# Designing a minibinder against a bacterial DUF4259 domain-containing protein

Target sequence: MGAWGTEPWSSDGAADWFAGFFEGINADAKITAAFAYTDDYDAIRAACWVLQKLGRPMIWPGDLDTLDGFLAEGIGLLTAMIDPDTDEGEEFLELWDNDASVIESVRDQIRELEMLRMPPTEAG

Starting binder sequence: SKKTLAEYYKEANELNEEYESVKELLRADPGSEDAPAKIKRLQELWKEMNEVRKKMTELFKEYLKQNQ

In silico complex, binder last:
Amino acid sequence: MGAWGTEPWSSDGAADWFAGFFEGINADAKITAAFAYTDDYDAIRAACWVLQKLGRPMIWPGDLDTLDGFLAEGIGLLTAMIDPDTDEGEEFLELWDNDASVIESVRDQIRELEMLRMPPTEAG
Amino acid sequence: SKKTLAEYYKEANELNEEYESVKELLRADPGSEDAPAKIKRLQELWKEMNEVRKKMTELFKEYLKQNQ
């Protein structure tokens, strides 16, 4: 078995396993559907969690530019979800009674997605 | 041009290893003089990985058809 790093996705065997795992799932369509409604908070958070764990170039089955778009969209949706100045944020925060643990959980999701993003254009 | 799936996987892994290494260096010192060069290199690696993965996807689809 060829291994190219220490992470569990860094081998020929792992890559083959993920390809089989994703067969028939249509992961891009699943993420697209989860992000279709800005007030579907549970679906958004679950799909973002999938992206946090599997949204890597060596794992995700789809086009990498599409993947980066999902990462950006997920970050935007999660950010709005905890922003009291948005309709969705006002509603989500009210549902959780401004619980600090859930807010931090969402912030952790945002940070993890940001680490996966392709960096923006050169800052100069 | 007529690479095997294993050869493409090796290529993609080598690109990904450099990508992650450069990202880590940039994250550790984002204000360095060579940060713009690192960003440009990351963009190049991302593009190359995407092209290699497109070829791998084509080969995986052919493999699955033959085994169904």

All structures here, and every gain, loss or lack of change, are estimates from computation rather than measurements.

## Helix 1 and the far end of helix 2

The first variant combined A12L, N13S and F60Y. The binder's Ala12 and Asn13, on helix 1, had rested against target Met58 and Trp4 respectively, and Phe60, on helix 2, against target Ala19. Predicted binding was improved, and the variant became the current lead. Leu12 and Ser13 both touched Met58, while Tyr60 extended to target Glu23. Leucine offers methionine more nonpolar surface, and tyrosine suits a partly polar edge, but no single edit could be credited.

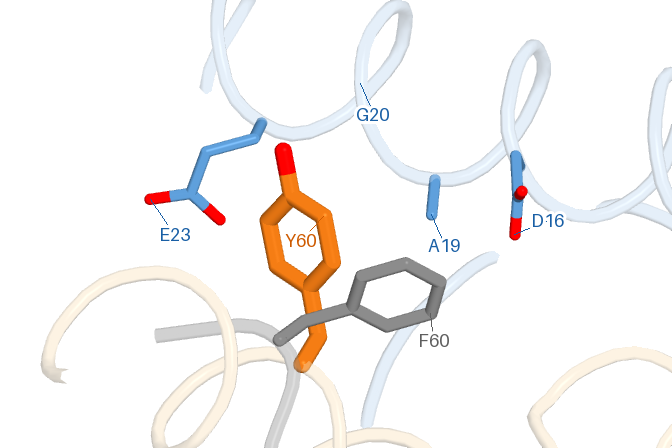
F60Y near target Asp16, Ala19, Gly20 and Glu23, with the old side chain gray, the new one orange and target residues blue. Throughout, dashed lines are the polar contacts of just the one model drawn; the description keeps to bonds found in a majority of the models.

## Contacts around target Met115 and Leu64

R27E and N50M came next. Binder Arg27 had hydrogen-bonded to the backbone of target Met115, and Asn50 to that of target Leu64. A large predicted loss followed, and the complex could not be modelled reliably. Neither glutamate nor methionine normally donates a side-chain hydrogen bond, which may explain the result.

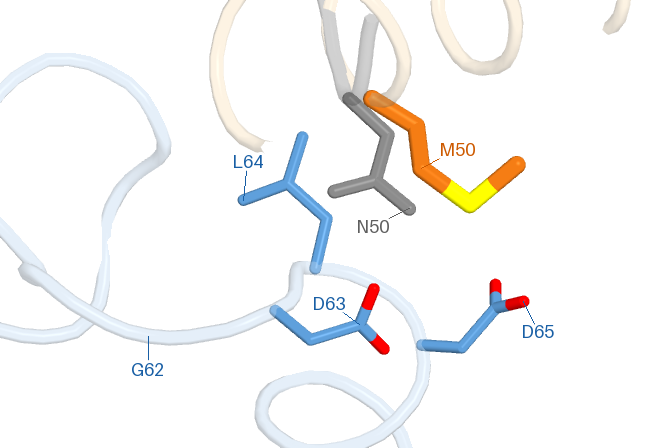
N50M beside target Gly62, Asp63, Leu64 and Asp65.

Y9K replaced a binder ring lying against target Trp4 and Ala15, while K54R replaced a lysine that grazed target Asp63. The pair underperformed in silico. Lys9 formed a salt bridge with target Asp16, and Arg54 with Asp63 and Asp65, but the binder shifted and position 9 lost its nonpolar contacts. The new charge pairs apparently did not repay those changes.

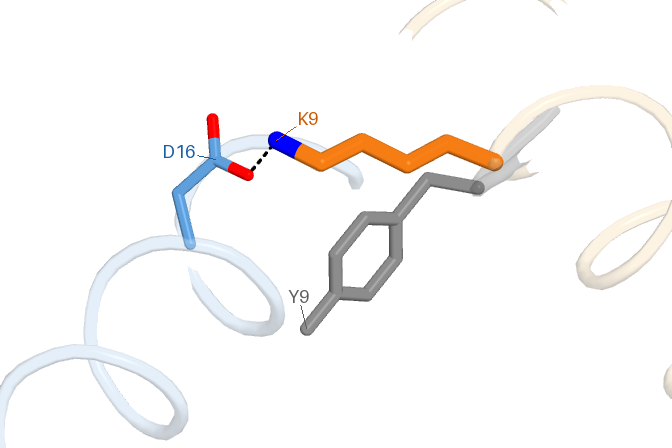
Y9K near target Asp16, with the old binder laid onto the new pose.

K23D and R53E reversed charges on both helices. Binder Lys23 had bonded to the backbone of target Met115, and Arg53 to that of Pro57, Met58 and Trp60. The edits were computed to be strongly unfavorable, leaving no dependable binding arrangement. Backbone carbonyls accept hydrogen bonds, so carboxylates were probably poor partners, especially on an acidic target.

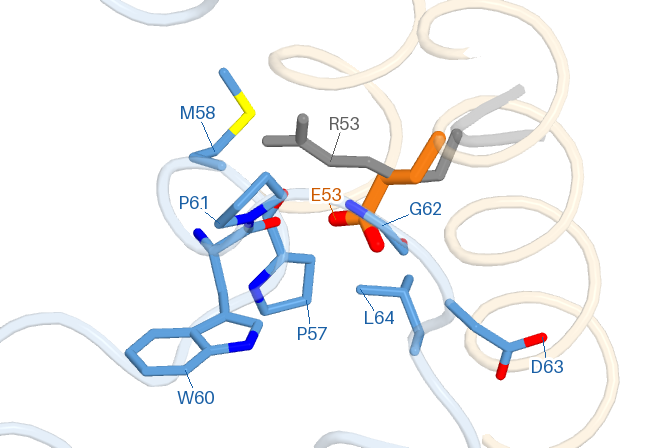
R53E by the target stretch from Pro57 to Leu64, with the variant laid onto the earlier design's pose.

## The Trp4 and Met58 patch and the middle of helix 2

Another variant carried Y9H, S13V and N50Y. In the current lead, Tyr9 touched target Trp4 and Ala15, Ser13 touched Met58, and Asn50 bonded to the Leu64 backbone. The modelled interaction got much weaker, and the binder's placement became uncertain. A bulky ring may have fitted badly in place of Asn50, although the helix 1 edits could also have contributed.

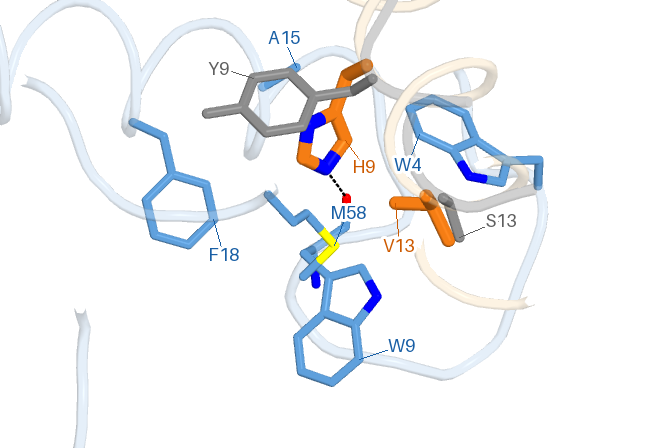
Y9H and S13V near target Trp4, Trp9, Ala15, Phe18 and Met58.

S13I, W46T and T57A were then tested together. Binder Ser13 adjoined target Met58, and Thr57 brushed Gly62. Trp46 lay among target Pro57, Leu64 and Met118 and hydrogen-bonded to Asp65. Predicted binding was sharply reduced, with no credible model of the complex. Losing the indole was the likeliest cause, since threonine is too small to span those residues.

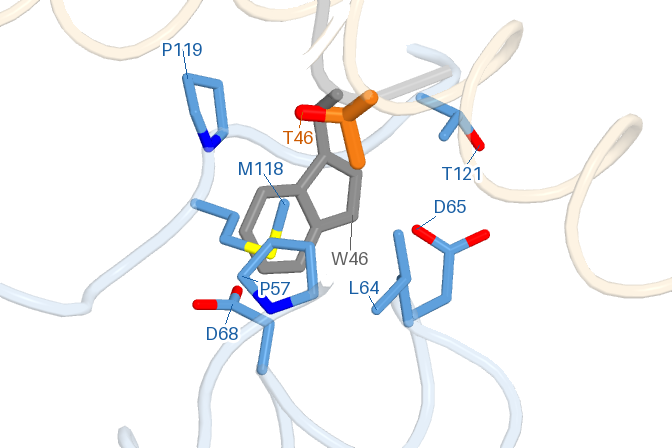
W46T among target Pro57, Leu64, Asp65, Asp68, Met118, Pro119 and Thr121.

Y9R removed the binder tyrosine beside target Trp4 and Ala15, and R53K replaced the arginine bonded to the backbone of Pro57, Met58 and Trp60. This variant outperformed the current lead in silico and replaced it. Arg9 formed a salt bridge with target Asp16 while retaining contact with Ala15, which Lys9 had not done. Lys53 kept the bonds to Pro57 and Trp60, and binder Lys23 gained one to the backbone of target Leu116. Arginine's combination of reach and charge plausibly helped at position 9, though it was not tested alone.

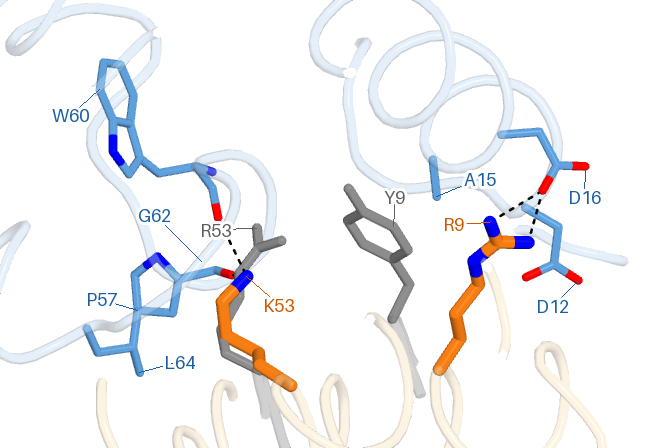
R53K and Y9R with target Asp12, Ala15, Asp16, Pro57, Trp60, Gly62 and Leu64.

K10Q and T57K altered binder residues that had no persistent contact with the target. Predicted binding was essentially unchanged, and the current lead was kept. Gln10 reached target Met1 and Lys57 skimmed Pro61, contacts that were presumably too peripheral to matter much.

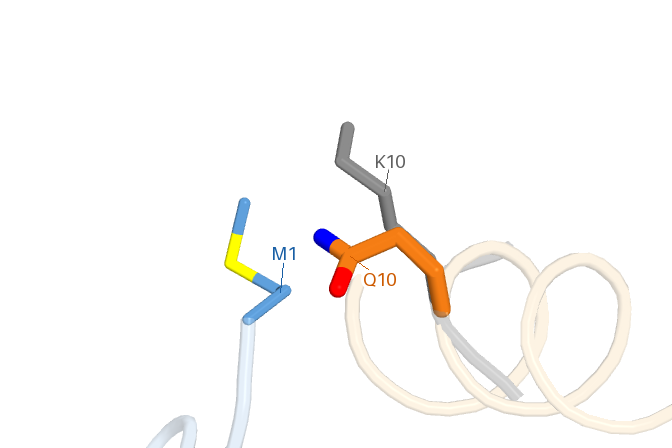
K10Q next to target Met1.

K10Q was tried again, now with R9F. Binder Lys10 had no regular partner, whereas Arg9 touched target Ala15 and paired with Asp16. The result was a large predicted loss. Phe9 settled against target Trp4, Ala15 and Met58, and Gln10 against Trp4, but the salt bridge disappeared, as did binder Lys23's bonds to Leu116 and Arg117. Because K10Q had been tolerated in the previous variant, R9F was the likelier cause. Extra nonpolar contact seemed a poor exchange for arginine here.

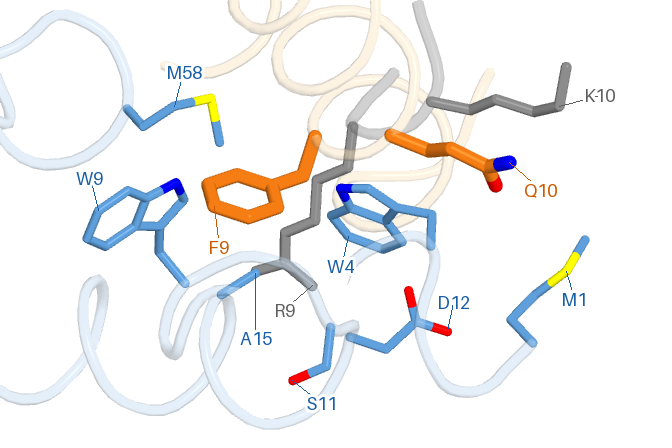
R9F and K10Q near target Met1, Trp4, Trp9, Ser11, Asp12, Ala15 and Met58.

## The target's Pro57 to Asp65 stretch and C-terminal tail

I39E and N50E added negative charge to helix 2. Binder Ile39 had made only glancing contact with target Met118 and Thr121, while Asn50 hydrogen-bonded to Asp63 and the Leu64 backbone. The combination was computed to be strongly unfavorable. The binder moved, and Glu39 found no lasting partner. Glu50 kept a backbone bond to Leu64 but sat close to target Asp63 and Asp65, which probably repelled it.

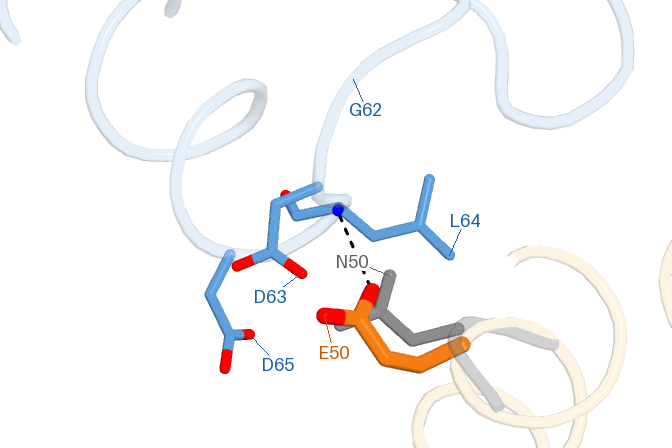
N50E beside target Gly62, Asp63, Leu64 and Asp65.

The next edits were R27H, L42I and K53Y. Binder Arg27 had bonded to target Met115, Leu42 had rested on Met118 and Pro119, and Lys53 had bonded to the backbone of Pro57 and Trp60. The variant underperformed badly in silico and yielded no trustworthy complex. A rigid tyrosine may have been unable to reach the carbonyls as lysine did, but the other edits clouded the attribution.

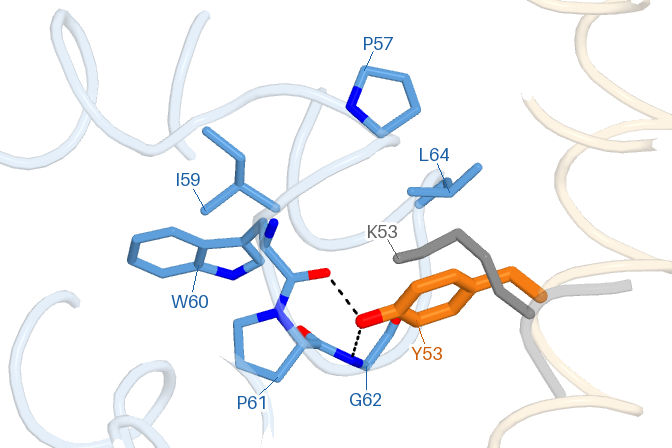
K53Y near target Pro57, Ile59, Trp60, Pro61, Gly62 and Leu64.

K23W and R27G changed the helix 1 residues facing the target's tail. Lys23 had hydrogen-bonded to the backbone of target Met115, Leu116 and Arg117, and Arg27 to that of Met115. The modelled interaction got far weaker. Trp23 kept only the contact with Pro119, and Gly27 had no steady partner. Losing those hydrogen bonds was a likely cause, and glycine may also have loosened the helix.

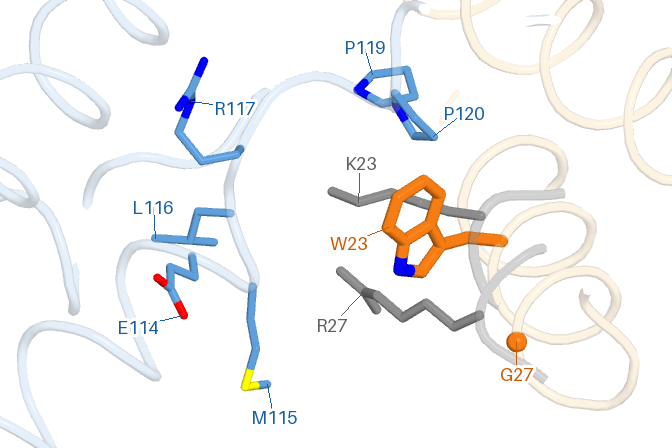
K23W and R27G alongside target Glu114 to Arg117, Pro119 and Pro120.

L42A trimmed the binder leucine lying on target Met118 and Pro119. It came with K53R, which restored arginine where lysine had been bonding to the Pro57 and Trp60 backbone. A predicted gain made this the current lead. Ala42 still touched Pro119, and Arg53 added a bond to the backbone of target Gly62. Binder Gln43 gained a backbone bond to Pro119, and Trp46 gained contacts with Pro57 and Asp68, although Arg27 lost its bond to Met115. Alanine may have let the tail settle closer while arginine engaged more of the loop, but their contributions were not separated.

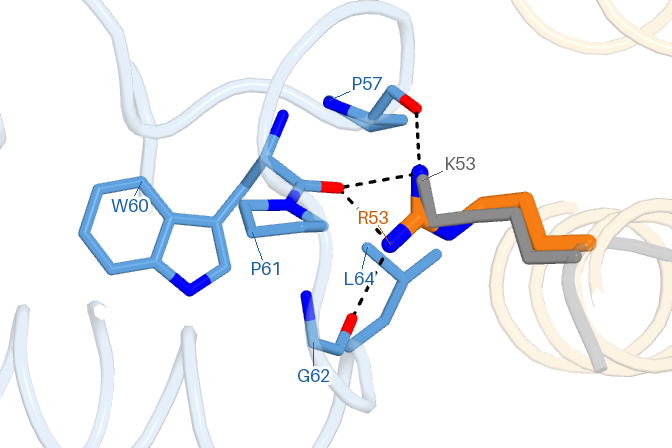
K53R with target Pro57, Trp60, Pro61, Gly62 and Leu64.

## Side chains facing target Pro57 and Pro119

L12F, Y19I and M49I changed binder residues that touched target Met58, Pro119 and Pro57, respectively. Predicted binding was greatly reduced. Phe12 spread over Pro57, Met58 and Leu64, and Ile19 stayed on Pro119, but Ile49 left Pro57 and only brushed Leu64. The larger ring and the branched isoleucine may have disturbed a close fit, since binder Asn16 also moved from Met58 to Pro57.

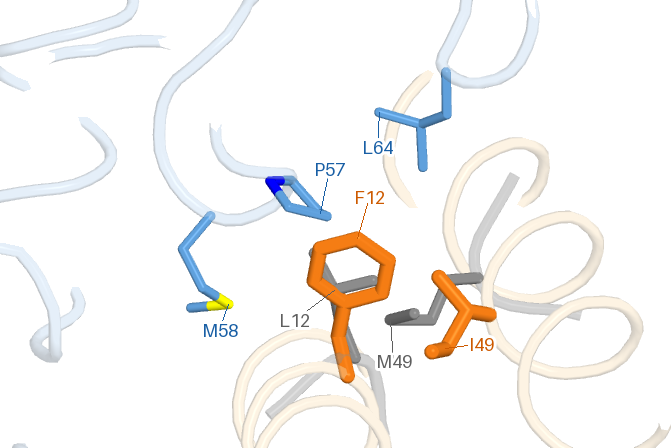
L12F and M49I around target Pro57, Met58 and Leu64.

R27H returned alongside I39F. Binder Arg27 now simply leaned on target Met115, and Ile39 lay at the fringe of Pro119 and Pro120. These edits were computed to be unfavorable. His27 stayed against Met115, and Phe39 touched Pro119 and Glu122. The contacts gave no clear explanation, although removing a positive charge near an acidic target may have played a part.

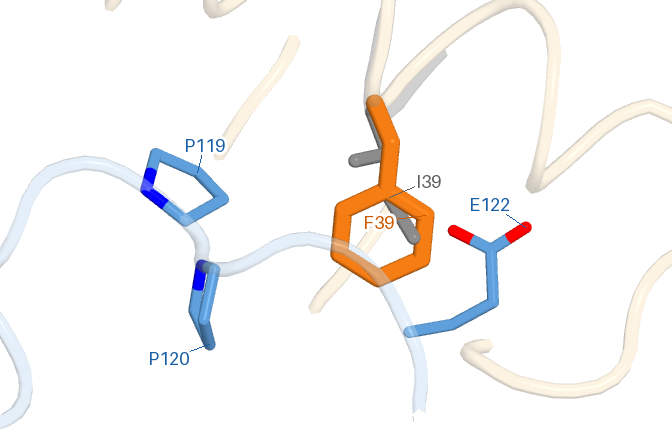
I39F near target Pro119, Pro120 and Glu122.

L26K replaced a binder leucine resting on target Pro119, and P36R replaced a helix 2 proline with no stable target contact. The modelled interaction got weaker. Neither new side chain engaged the target consistently, and binder Lys23 lost its bond to Leu116. Giving up nonpolar contact with the proline ring probably cost more than the added charge returned.

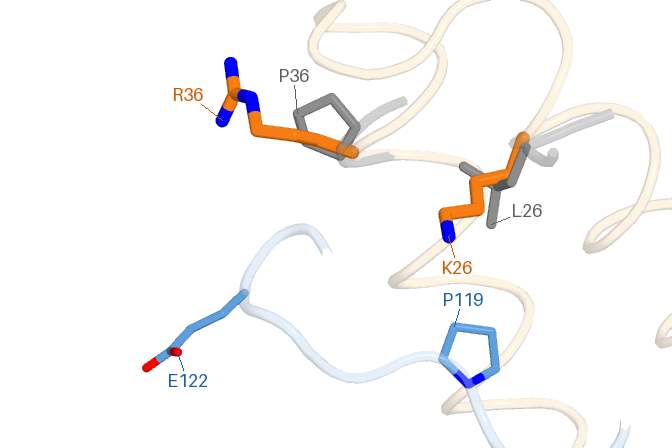
L26K and P36R with target Pro119 and Glu122.

R27Y, I39Y and R53L followed. Binder Arg27 had touched target Met115, Ile39 had skimmed Pro119 and Pro120, and Arg53 had bonded to the backbone of Pro57, Trp60 and Gly62. The variant underperformed in silico. Tyr27 remained on Met115, and Tyr39 covered Pro119, Pro120 and Glu122. Leu53 still touched target Leu64 but could not hydrogen-bond to the loop, a deficit that may have outweighed the added contact at the tail.

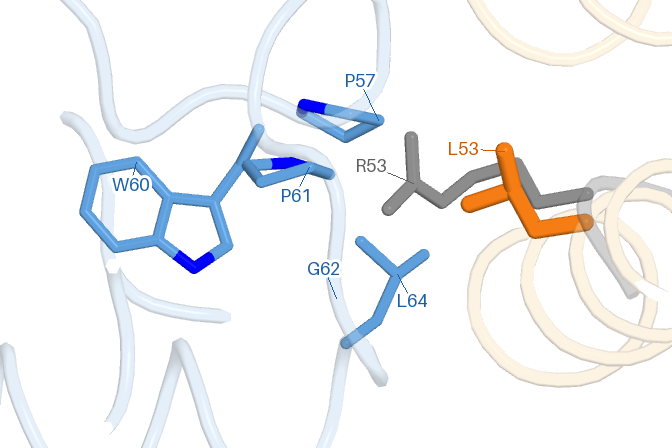
R53L near target Pro57, Trp60, Pro61, Gly62 and Leu64.

## The interface edges and the loop around target Trp60

K23E altered the binder lysine bonded to the backbone of target Met115 through Arg117, while L64F enlarged a binder leucine that grazed target Glu23. The outcome was a predicted loss. Binder Phe64 lay across target Ala19, Gly20 and Glu23, but the new glutamate made only slight contact with Met115 and Arg117. As with aspartate and tryptophan at position 23, losing lysine's backbone bonds was a plausible cause.

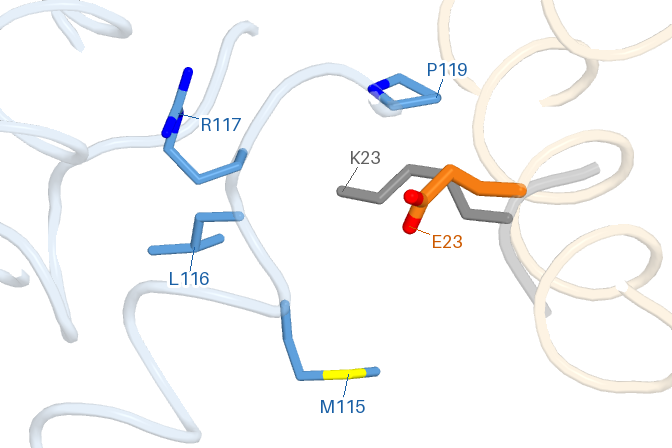
K23E beside target Met115, Leu116, Arg117 and Pro119.

M49F and R53Y placed aromatic rings on neighboring turns of helix 2. Met49 had touched target Pro57, and Arg53 had bonded to the backbone of Pro57, Trp60 and Gly62. Predicted binding was severely reduced, and the binder could not be placed with confidence. The rings may have crowded the loop while removing arginine's hydrogen bonds, in keeping with the earlier variant containing Tyr53.

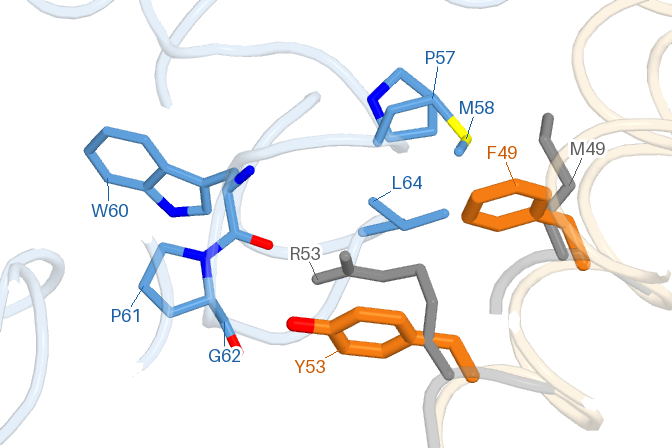
R53Y and M49F near target Pro57, Met58, Trp60, Pro61, Gly62 and Leu64, with the variant laid onto the earlier design's pose.

## The complete interface

The best design overall was the lead established by L42A and K53R. It differed from the start by Y9R, A12L, N13S, L42A and F60Y, with Arg53 restored. It far outperformed the starting design in silico, and its interface was modelled with confidence.

Final binder sequence: SKKTLAEYRKELSELNEEYESVKELLRADPGSEDAPAKIKRAQELWKEMNEVRKKMTELYKEYLKQNQ

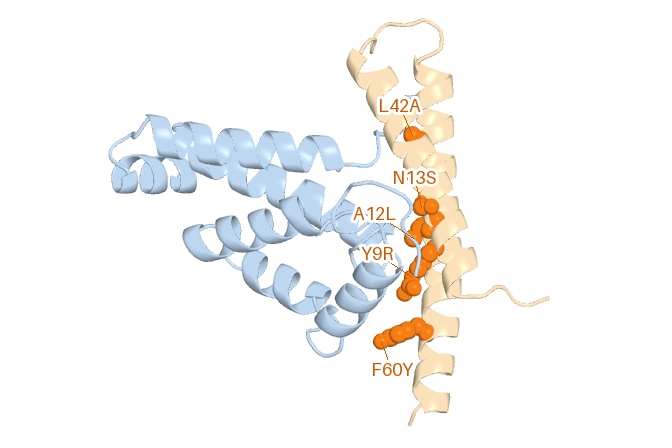
The final complex, with the target pale blue, the binder pale orange and side chains that differ from the start as orange spheres.

Because edits were made in groups, the preferences of individual positions remain inferences. The predictions favor long, positively charged hydrogen-bond donors facing the target's exposed backbone: lysine at binder position 23 for Met115 through Arg117, and arginine or lysine at 53 for the Pro57 to Gly62 loop. They also favor arginine at 9, where it can touch target Ala15 while pairing with Asp16, and a compact, neutral asparagine at 50 between target Asp63 and Asp65.

At the center, the predictions favor binder Trp46 spanning target Pro57, Leu64 and Met118, with Leu12 on Met58 and Met49 on Pro57. Around target Pro119 they favor Tyr19, Leu26 and a small Ala42, with Gln43 bonding to the tail and Arg27 resting on Met115. Binder Tyr60 covers target Ala19 at the opposite end.

The predictions argue against acidic side chains at binder positions 23, 27, 50 and 53, aromatic replacements at 23, 50 or 53, and a small residue at 46. Added nonpolar contact was not computed to compensate when backbone hydrogen bonds or the Asp16 salt bridge were lost.